The starting design is a 70-residue minibinder against ribonuclease HII from Pseudomonadota.

Target: MNLKSNLICGTDEVGRGCLAGPVVAAAVVLKENIPGLKDSKKLSHKTRSALAKLILENSYFGYGIVNNIQIDKINILKASLLAMKRAILNLPIKPALVLVDGIHKPDLNVPMRTIIGGDASEAEISAASIIAKVYRDNLMIQYNSKFPNYDFINNKGYGTAEHLRLLKINGYCEIHRKSFKGVIDK

Starting design: MKIFDAEKILKEASKFSESEIEDLEQLLDFVDFLISFGFSPKEIIKKVRVSFVGKGTKEKLKVILKVLQK

The two are predicted to dock like this:
Amino acid sequence: MNLKSNLICGTDEVGRGCLAGPVVAAAVVLKENIPGLKDSKKLSHKTRSALAKLILENSYFGYGIVNNIQIDKINILKASLLAMKRAILNLPIKPALVLVDGIHKPDLNVPMRTIIGGDASEAEISAASIIAKVYRDNLMIQYNSKFPNYDFINNKGYGTAEHLRLLKINGYCEIHRKSFKGVIDK
Amino acid sequence: MKIFDAEKILKEASKFSESEIEDLEQLLDFVDFLISFGFSPKEIIKKVRVSFVGKGTKEKLKVILKVLQK
């Protein structure tokens, strides 16, 4: 069955709560149904990667990335909304409706609905969440090579006990969010 | 990304402003991501063209093509 009359986009962001690295959003318009998207919250790393590949092969998608420097300048809420705006604008097609995870809408002239917990209830938002997470996790693994003293390979920039301990020992690095509590508290 | 590829990219990036270099870095991260998922160079070029057209992409795509044709 062809659903061409309803180009529904889902968007979500990842990394809002991190002490380091960018916030990453994705926007996804599914070309076909992909089973298992709504059950994606407790996926193994392997299963999430496999779903991500199916999504990337079988959807229109765009990414939006806002780095730590701009997060510090405009704040995390505005950075998250900007990342989602960039992701939607990077779609190769114009959606008829955007389903936005959460309670705030990015500043765009496109019909939008906010959906609390939308990554669990809406296939398009779940797909966006999956490819945003896999993308951001990959970026943070790469940053571990450049900044090896913060355990980014394991914490992906989140404020784990080990990350906070390493911050006290080494100070912050270039990708840390200086405006976040605990980053420059030394 | 390999040392040879980074040097090749830096050579091409000398044509770009600082803001264009930042955009290019994000684009190259996206390309590396697609490579890690097993996409072919042809598939990657197609995805870059449809996802980044109209943002100074033509010159950045030339850099990507040279990196991918190794």
């Amino acid at each position: 069955m062809n659903l061409k009359s309803n180009l529904i986009c889902g968007t979500d962001e990842v990394g809002r709560g991190c002490l380091a690295g960018p916030v990453v959003a994705a926007a996804v318009v599914l070309k076909e149904n992909i089973p298992g998207l709504k059950d994606s919250k407790k996926l193994s790393h392997k299963t999430r990667s496999a779903l991500a590949k199916l999504i990337l092969e079988n959807s229109y998608f765009g990414y939006g990335i806002v780095n730590n420097i701009q997060i510090d300048k405009i704040n995390i809420l505005k950075a998250s909304l900007l990342a989602m705006k960039r992701a939607i604008l990077n779609l190769p097609i114009k959606p008829a409706l955007v389903l936005v995870d959460g309670i705030h809408k990015p500043d765009l002239n496109v019909p939008m609905r906010t959906i609390i917990g939308g990554d669990a209830s809406e296939a398009e938002i779940s797909a966006a969440s999956i490819i945003a997470k896999v993308y951001r996790d990959n970026l943070m693994i790469q940053y571990n090579s450049k900044f090896p003293n913060y355990d980014f390979i394991n914490n992906k920039g989140y404020g784990t006990a080990e990350h906070l301990r390493l911050l006290k020992i080494n100070g912050y690095c270039e990708i840390h969010r200086k405006s976040f509590k605990g980053v420059i508290d030394k | 990304m390999k040392i040879f590829d980074a040097e090749k990219i830096l050579k091409e990036a000398s044509k770009f402003s600082e803001s264009e270099i930042e955009d290019l870095e994000q684009l190259l991260d996206f390309v590396d991501f697609l490579i890690s998922f097993g996409f072919s160079p042809k598939e990657i070029i197609k995805k870059v063209r449809v996802s980044f057209v109209g943002k100074g992409t033509k010159e950045k795509l030339k850099v990507i093509l040279k990196v991918l044709q190794k």

The binder's second helix lies along a largely hydrophobic face of the target. Binder Gln26 rests on target Ile65, Asp29 on target Leu139, and Phe30 on target Phe61, Tyr63 and Tyr135. Binder Phe33 sits among target Leu56, Tyr63, Val134, Tyr135 and Asn138, with Phe37 and Phe39 continuing along the helix that carries target Lys53. From the binder's third helix, Lys47 and Val50 reach target Phe61 and Pro92, respectively. All structures here, and all gains, losses and neutral effects, are computed estimates, not measurements.

## Design 1

Variant Phe37Met is predicted to enhance affinity and becomes the working design. Methionine retains the ring's packing against target Ser49, Ala52, Lys53 and Val134, though it gives up the backbone hydrogen bond to Lys53. A flexible hydrophobic chain may fit this spot more easily, but the contacts do not clearly explain the gain.

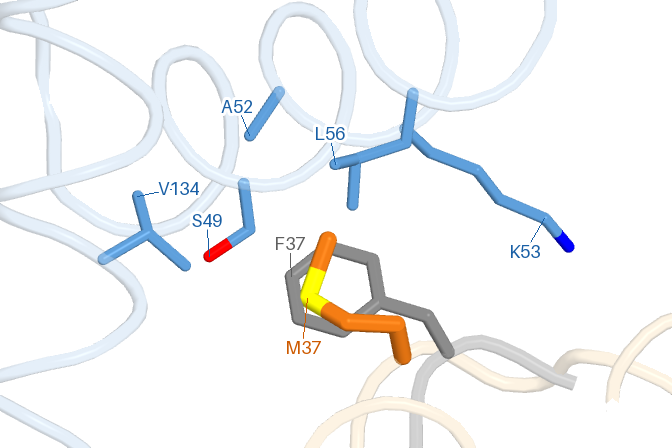
Phe37Met, with the old side chain in gray, the new in orange, and target Ser49, Ala52, Lys53, Leu56 and Val134 in blue. Each close-up shows one of several predicted models, with close polar atoms joined by dashes; the discussion ignores those that don't recur across predictions.

## Design 2

With Leu10Met and Ser51Thr, the modelled interaction keeps the strength of the working design, and neither is retained. Binder position 10 stays clear of the target. Threonine's extra methyl group turns a glancing contact with target Phe61 into packing, without evident benefit.

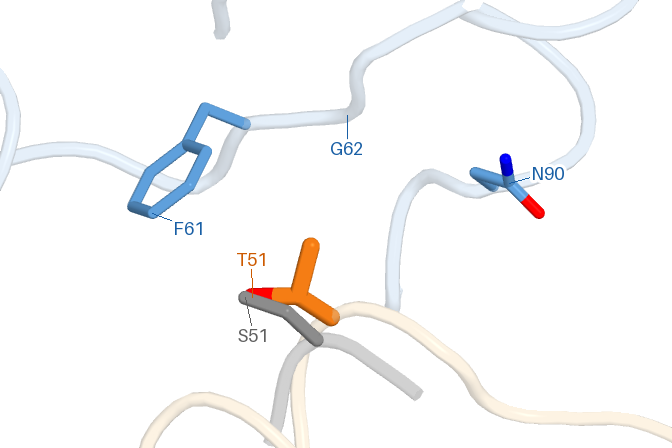
Ser51Thr beside target Phe61, Gly62 and Asn90.

## Design 3

Leu34Arg and Lys55Arg produce far weaker predicted binding and are discarded. No reliable pose emerges, although binder Leu34 only grazes target Leu56 beforehand and Lys55 makes no lasting contact. A charge at position 34 might disturb the binder's own hydrophobic packing, but the two effects cannot be separated.

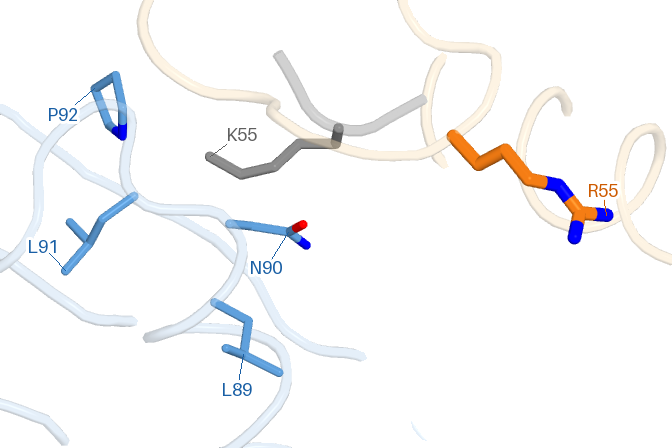
Lys55Arg, overlaid on the earlier pose, near target Leu89, Asn90, Leu91 and Pro92.

## Design 4

Under Ser36His and Glu43Asn, interaction with the target is expected to be essentially unaffected, so the working design stands. His36 packs against target Asn138 where serine formed a hydrogen bond, and Asn43 removes a negative charge near target Glu57. These changes may be minor or may cancel.

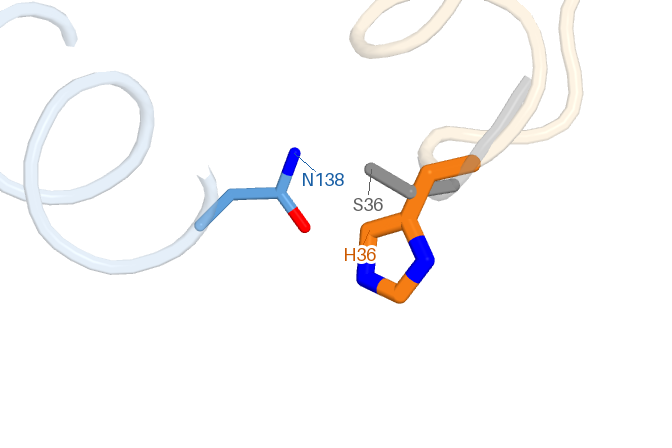
Ser36His next to target Asn138.

## Design 5

The variant with Asp29Glu and Phe33Ile is predicted to bind far less tightly and is set aside. It finds no dependable pose. Binder Asp29 had rested on target Leu139, and Phe33 on target Leu56, Val134, Tyr135 and Asn138. A short, branched isoleucine probably cannot fill the ring's place, though the glutamate may also contribute.

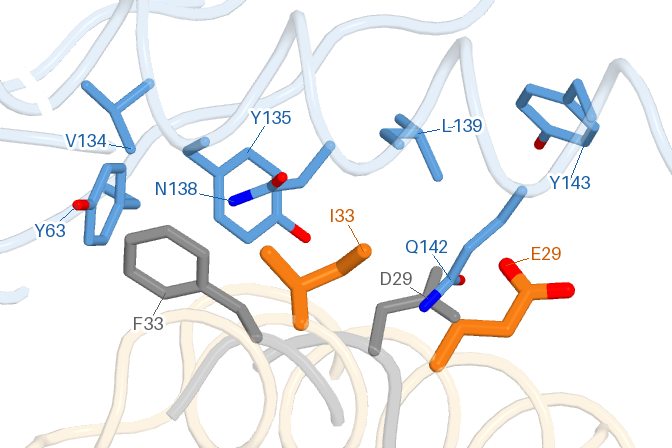
Phe33Ile and Asp29Glu, with target Tyr63, Val134, Tyr135, Asn138, Leu139, Gln142 and Tyr143.

## Design 6

Variant Lys47His is predicted to preserve affinity and is not adopted. Lysine's hydrogen bond to the backbone of target Leu56 gives way to histidine packing on target Phe61, apparently an even exchange.

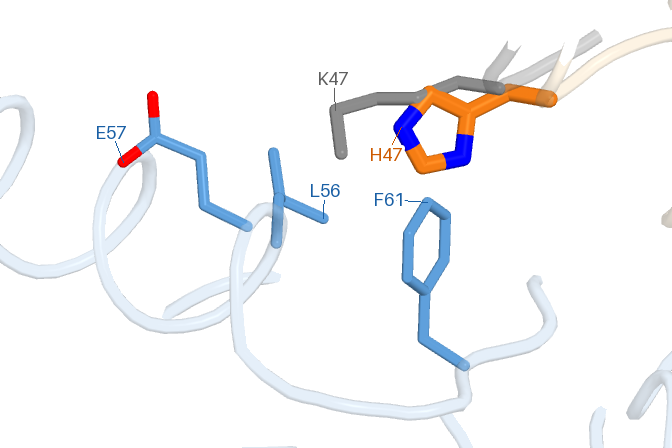
Lys47His near target Leu56, Glu57 and Phe61.

## Design 7

With Glu25Phe and Gln26Leu, the computed interaction gains strength, and both enter the working design. Phe25 meets target Tyr143, where glutamate had no stable partner. Leu26 lies against target Pro22, Asn67 and Leu139, whereas glutamine touched Ile65. The binder shifts, bringing its Glu18 onto target Ile69 and its Ser19 into hydrogen bonds with target Asn67. Covering more nonpolar surface plausibly helps, though neither replacement can take sole credit.

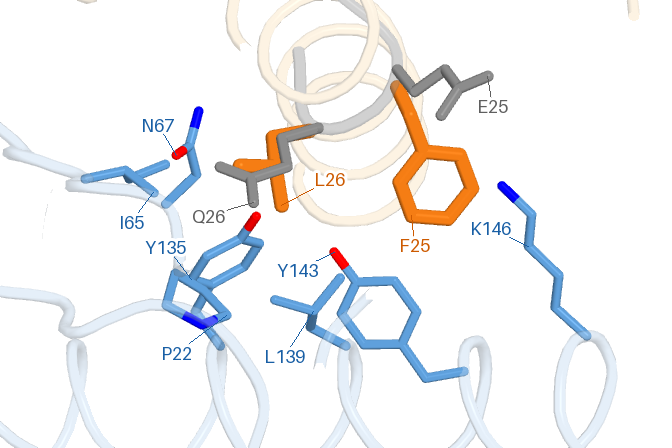
Gln26Leu and Glu25Phe, with the old binder overlaid on the new pose, among target Pro22, Ile65, Asn67, Tyr135, Leu139, Tyr143 and Lys146.

## Design 8

Ser19Pro and Phe39Met give much weaker modelled binding and are dropped. Proline, lacking both a hydroxyl and a backbone NH, loses serine's hydrogen bonds to target Asn67 and its contact with Ile69. Binder Glu18, Glu22 and Asp23 also lose contacts there. Met39 keeps target Phe61 but no longer reaches Leu56, so both ends of the interface suffer.

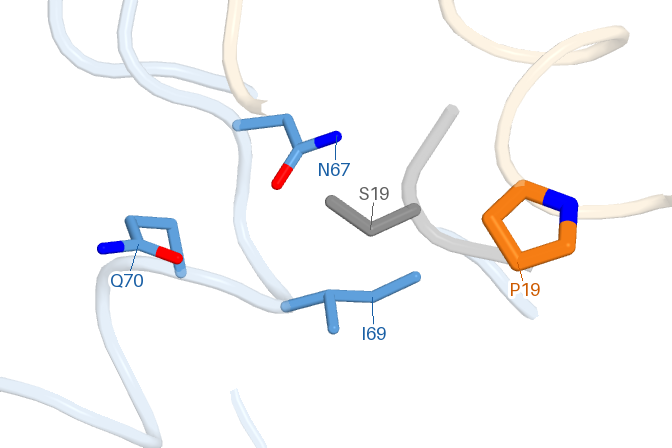
Ser19Pro beside target Asn67, Ile69 and Gln70.

## Design 9

Under Arg49Gln, interaction is predicted to be strongly disfavoured, and arginine stays. Arg49 packs against target Asn90 and makes a backbone hydrogen bond with it, while glutamine holds no contact. The pose moves, and binder Glu18 and Ser19 release target Ile69 and Asn67. Arginine may therefore help seat the whole binder.

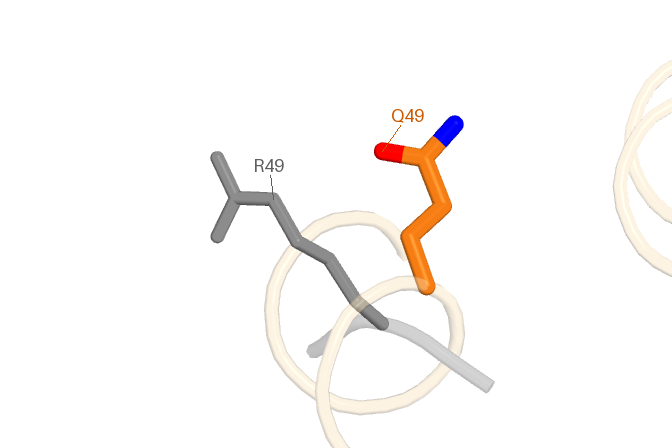
Arg49Gln, with the old binder overlaid on the new pose and no target residue close enough to draw.

## Design 10

The variant with Glu18Lys and Asp29Asn may well bind as tightly as the working design, by prediction, and does not replace it. Lys18 only brushes target Ile69, on which glutamate packed, while Asn29 rests on target Leu139 as aspartate did. Neither acidic charge appears essential.

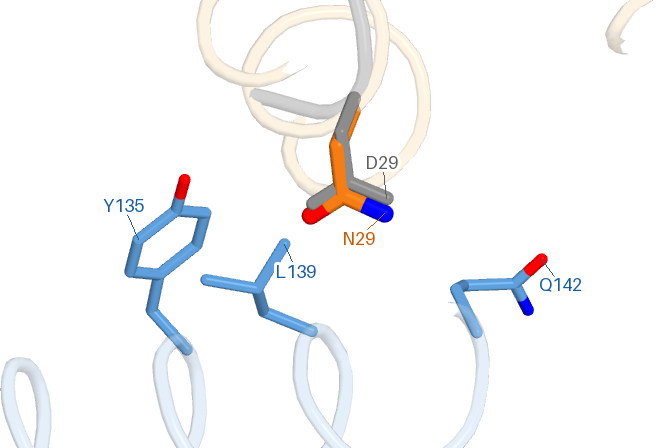
Asp29Asn with target Tyr135, Leu139 and Gln142.

## Design 11

Variant Phe33Leu is predicted to lower affinity sharply and is rejected. The binder no longer settles convincingly on the target. This time the replacement is isolated, and it agrees with the isoleucine result: hydrophobicity alone seems insufficient among target Leu56, Val134, Tyr135 and Asn138, which probably require the size and flat face of a ring.

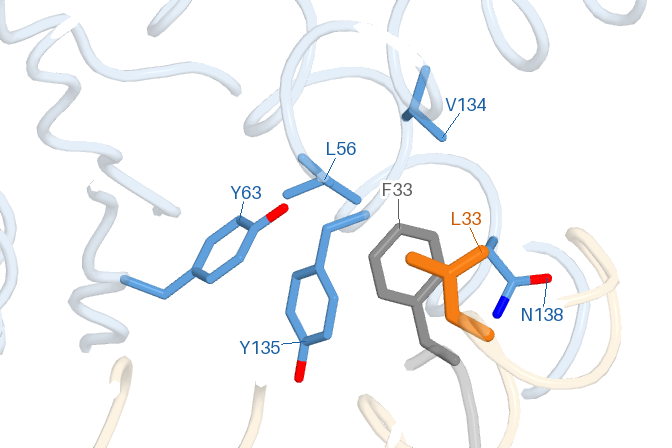
Phe33Leu amid target Leu56, Tyr63, Val134, Tyr135 and Asn138.

## Design 12

With Glu22Ile and Ser51Thr, the predicted interaction gains strength, and both are carried forward. Ile22 forfeits glutamate's hydrogen bond to target Tyr143 but packs on target Ile69 as well as Asn67. Thr51 leaves serine's partners, target Arg86 and Asn90, for Tyr63, and binder Phe25 extends onto target Leu139 and Lys146. Threonine brought no evident gain in design 2, which hints at a larger role for isoleucine, but the pose has since changed.

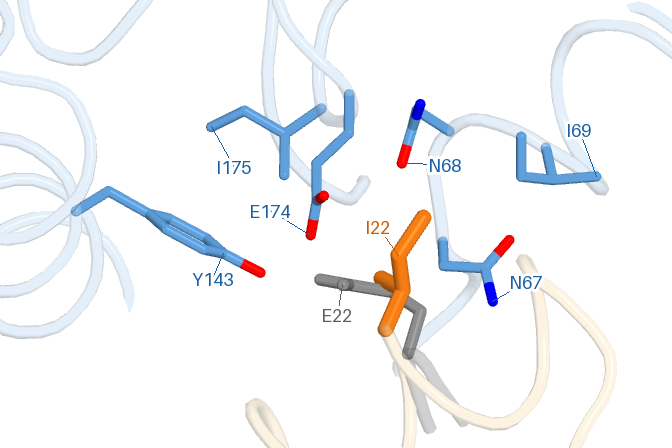
Glu22Ile near target Asn67, Asn68, Ile69, Tyr143, Glu174 and Ile175.

## Design 13

Phe25Gln, Gly56Val and Gln69Arg produce weaker computed binding, and none is kept. Gln25 abandons the ring's contacts with target Leu139, Tyr143 and Lys146, and the binder shifts, losing the hold of its Glu18 and Ser19. Binder positions 56 and 69 stay off the target throughout. The missing ring is thus the likeliest cause, although replacing a loop glycine could strain the fold.

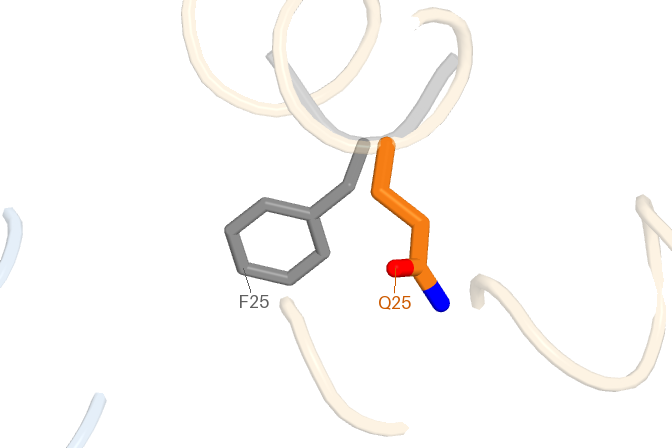
Phe25Gln, with the old binder overlaid on the new pose and no target residue within drawing range.

## Design 14

Under Asp29Thr, Val50Arg and Val53Gln, interaction is expected to be favoured, and all three join the working design. Thr29 keeps target Leu139, adds packing on Gln142 and hydrogen-bonds to Tyr135; its methyl and hydroxyl seem suited to this mixed surface. Arg50 bonds to the backbone of target Asn90 and reaches Pro92, whereas valine engaged only Asn90. Position 53 remains marginal. Binder Phe4 also arrives on target Ser145 and Lys146, so the gain may have several sources.

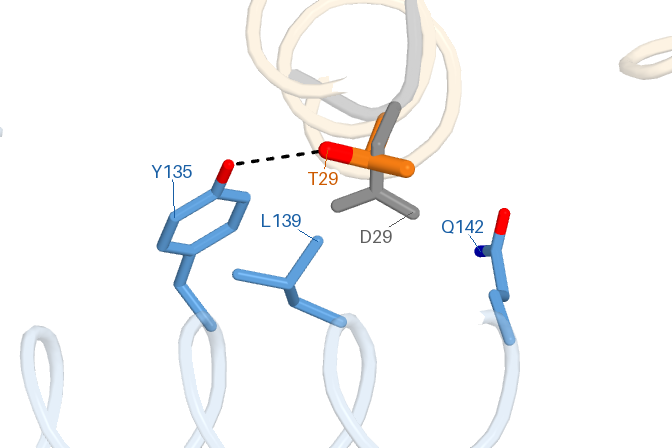
Asp29Thr against target Tyr135, Leu139 and Gln142.

## Design 15

The variant with Phe25Glu and Phe39Trp is modelled as binding less tightly, so both phenylalanines remain. Glu25 gains a hydrogen bond to target Tyr143 and a salt bridge with Lys146, but uncovers Leu139 and Gln142. Trp39 keeps the same partners, target Leu56 and Phe61. Exposed polar bonds probably cannot repay the lost packing at position 25, though tryptophan's bulk may also cost something.

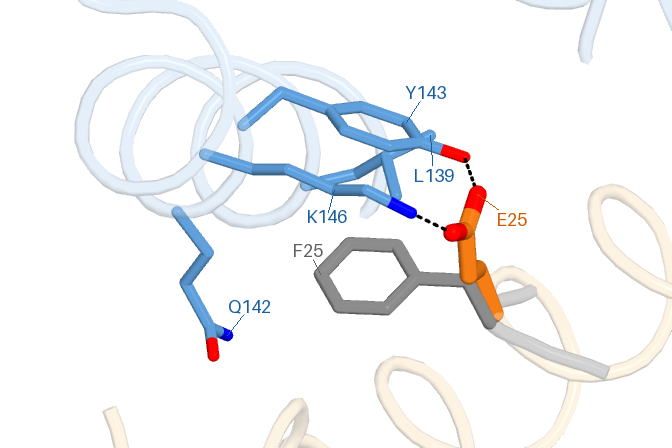
Phe25Glu with target Leu139, Gln142, Tyr143 and Lys146.

## Design 16

Variant Phe30His with Arg50Leu is predicted to lower affinity and is not pursued. His30 still lies on target Tyr63 and Tyr135 and adds a hydrogen bond to the latter, while binder Leu26 and Thr29 lose theirs. Leu50 packs on target Asn90 without arginine's hydrogen bond or its reach to Pro92. Either the more polar ring or the shorter chain could be responsible.

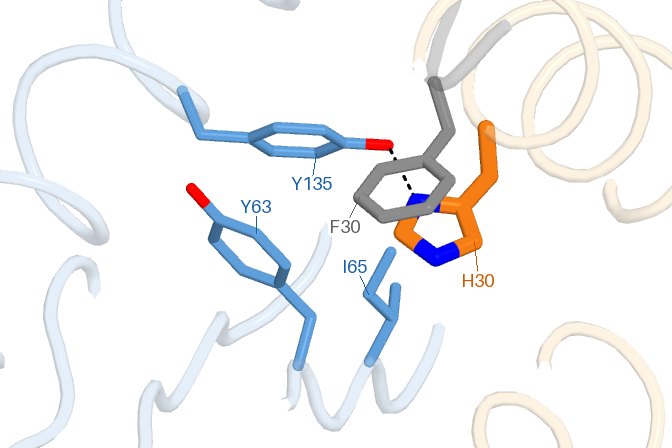
Phe30His beside target Tyr63, Ile65 and Tyr135.

## Design 17

With Asp23Glu and Lys47His, the modelled interaction gains strength, and this becomes the working design. Glu23 hydrogen-bonds to target Asn67 as aspartate did, and His47 packs on target Phe61 as lysine did. Binder Ile3 gains target Gln142, while Ser19 lets go of target Asn67 and Ile69 and so appears dispensable here. The contacts leave the improvement largely unexplained. Glutamate's greater reach or helix preference may help, since histidine alone was neutral in an earlier setting.

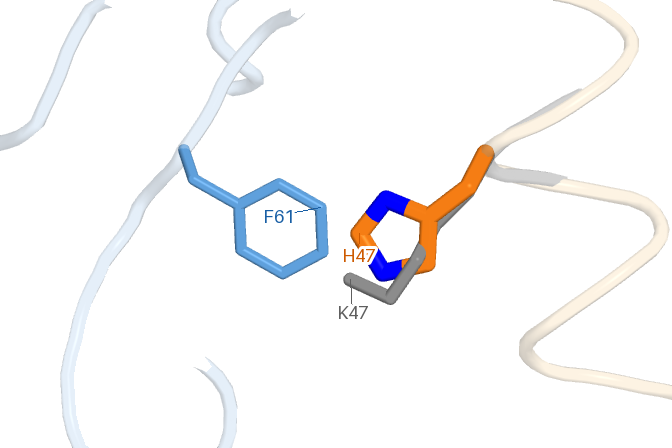
Lys47His against target Phe61.

## Design 18

Glu7Lys and Asp32Asn yield far weaker predicted binding and are left out. Asn32 preserves the hydrogen bond to target Gln142, but Lys7 turns a salt bridge with target Lys146 into a meeting of like charges. Binder Ile3 and Phe4 lose their target contacts too. Repulsion plausibly displaces the first helix, although a contribution from Asn32 cannot be excluded.

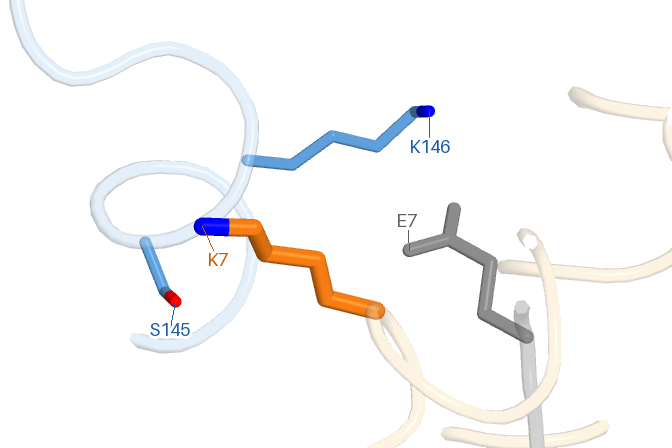
Glu7Lys, with the old binder overlaid on the new pose, near target Ser145 and Lys146.

## The final design and the target's preferences

Design 17 is the best overall, with a confidently modelled interface and far stronger predicted binding than the start. It carries Glu22Ile, Asp23Glu, Glu25Phe, Gln26Leu, Asp29Thr, Phe37Met, Lys47His, Val50Arg, Ser51Thr and Val53Gln.

Final design: MKIFDAEKILKEASKFSESEIIELFLLLTFVDFLISMGFSPKEIIKHVRRTFQGKGTKEKLKVILKVLQK

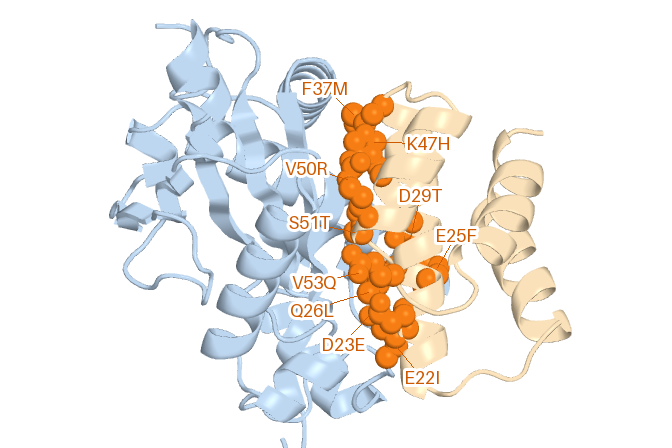
The final complex, with the target in pale blue, the binder in pale orange, and side chains that differ from the start as orange spheres.

The predictions favor a continuous nonpolar stripe along the binder's second helix. Phe33, against target Leu56, Val134 and Tyr135, has the clearest claim to needing a ring. Phe25 covers target Leu139 and Tyr143, and Phe30 lies on target Tyr63 and Tyr135. Aliphatic side chains at binder positions 22, 26 and 37 complete the stripe, with Phe39 beyond it on target Leu56 and Phe61.

Around this core, the models favor a small hydroxyl-bearing residue at binder position 29 for target Tyr135, a hydrogen-bonding one at 23 for target Asn67, arginines at 49 and 50 near target Asn90, and an acid at 7 facing target Lys146. Most of these preferences come from combined replacements and are less certain than those for Phe33, Met37 and Arg49.

The predictions argue against aliphatic substitutes at binder position 33 and glutamine at 49. More tentatively, they disfavor polar residues at 25 and 30, proline at 19, arginine at 34 and a positive charge opposite target Lys146. Added hydrogen bonds do not appear to make up for lost nonpolar cover at the centre of this surface.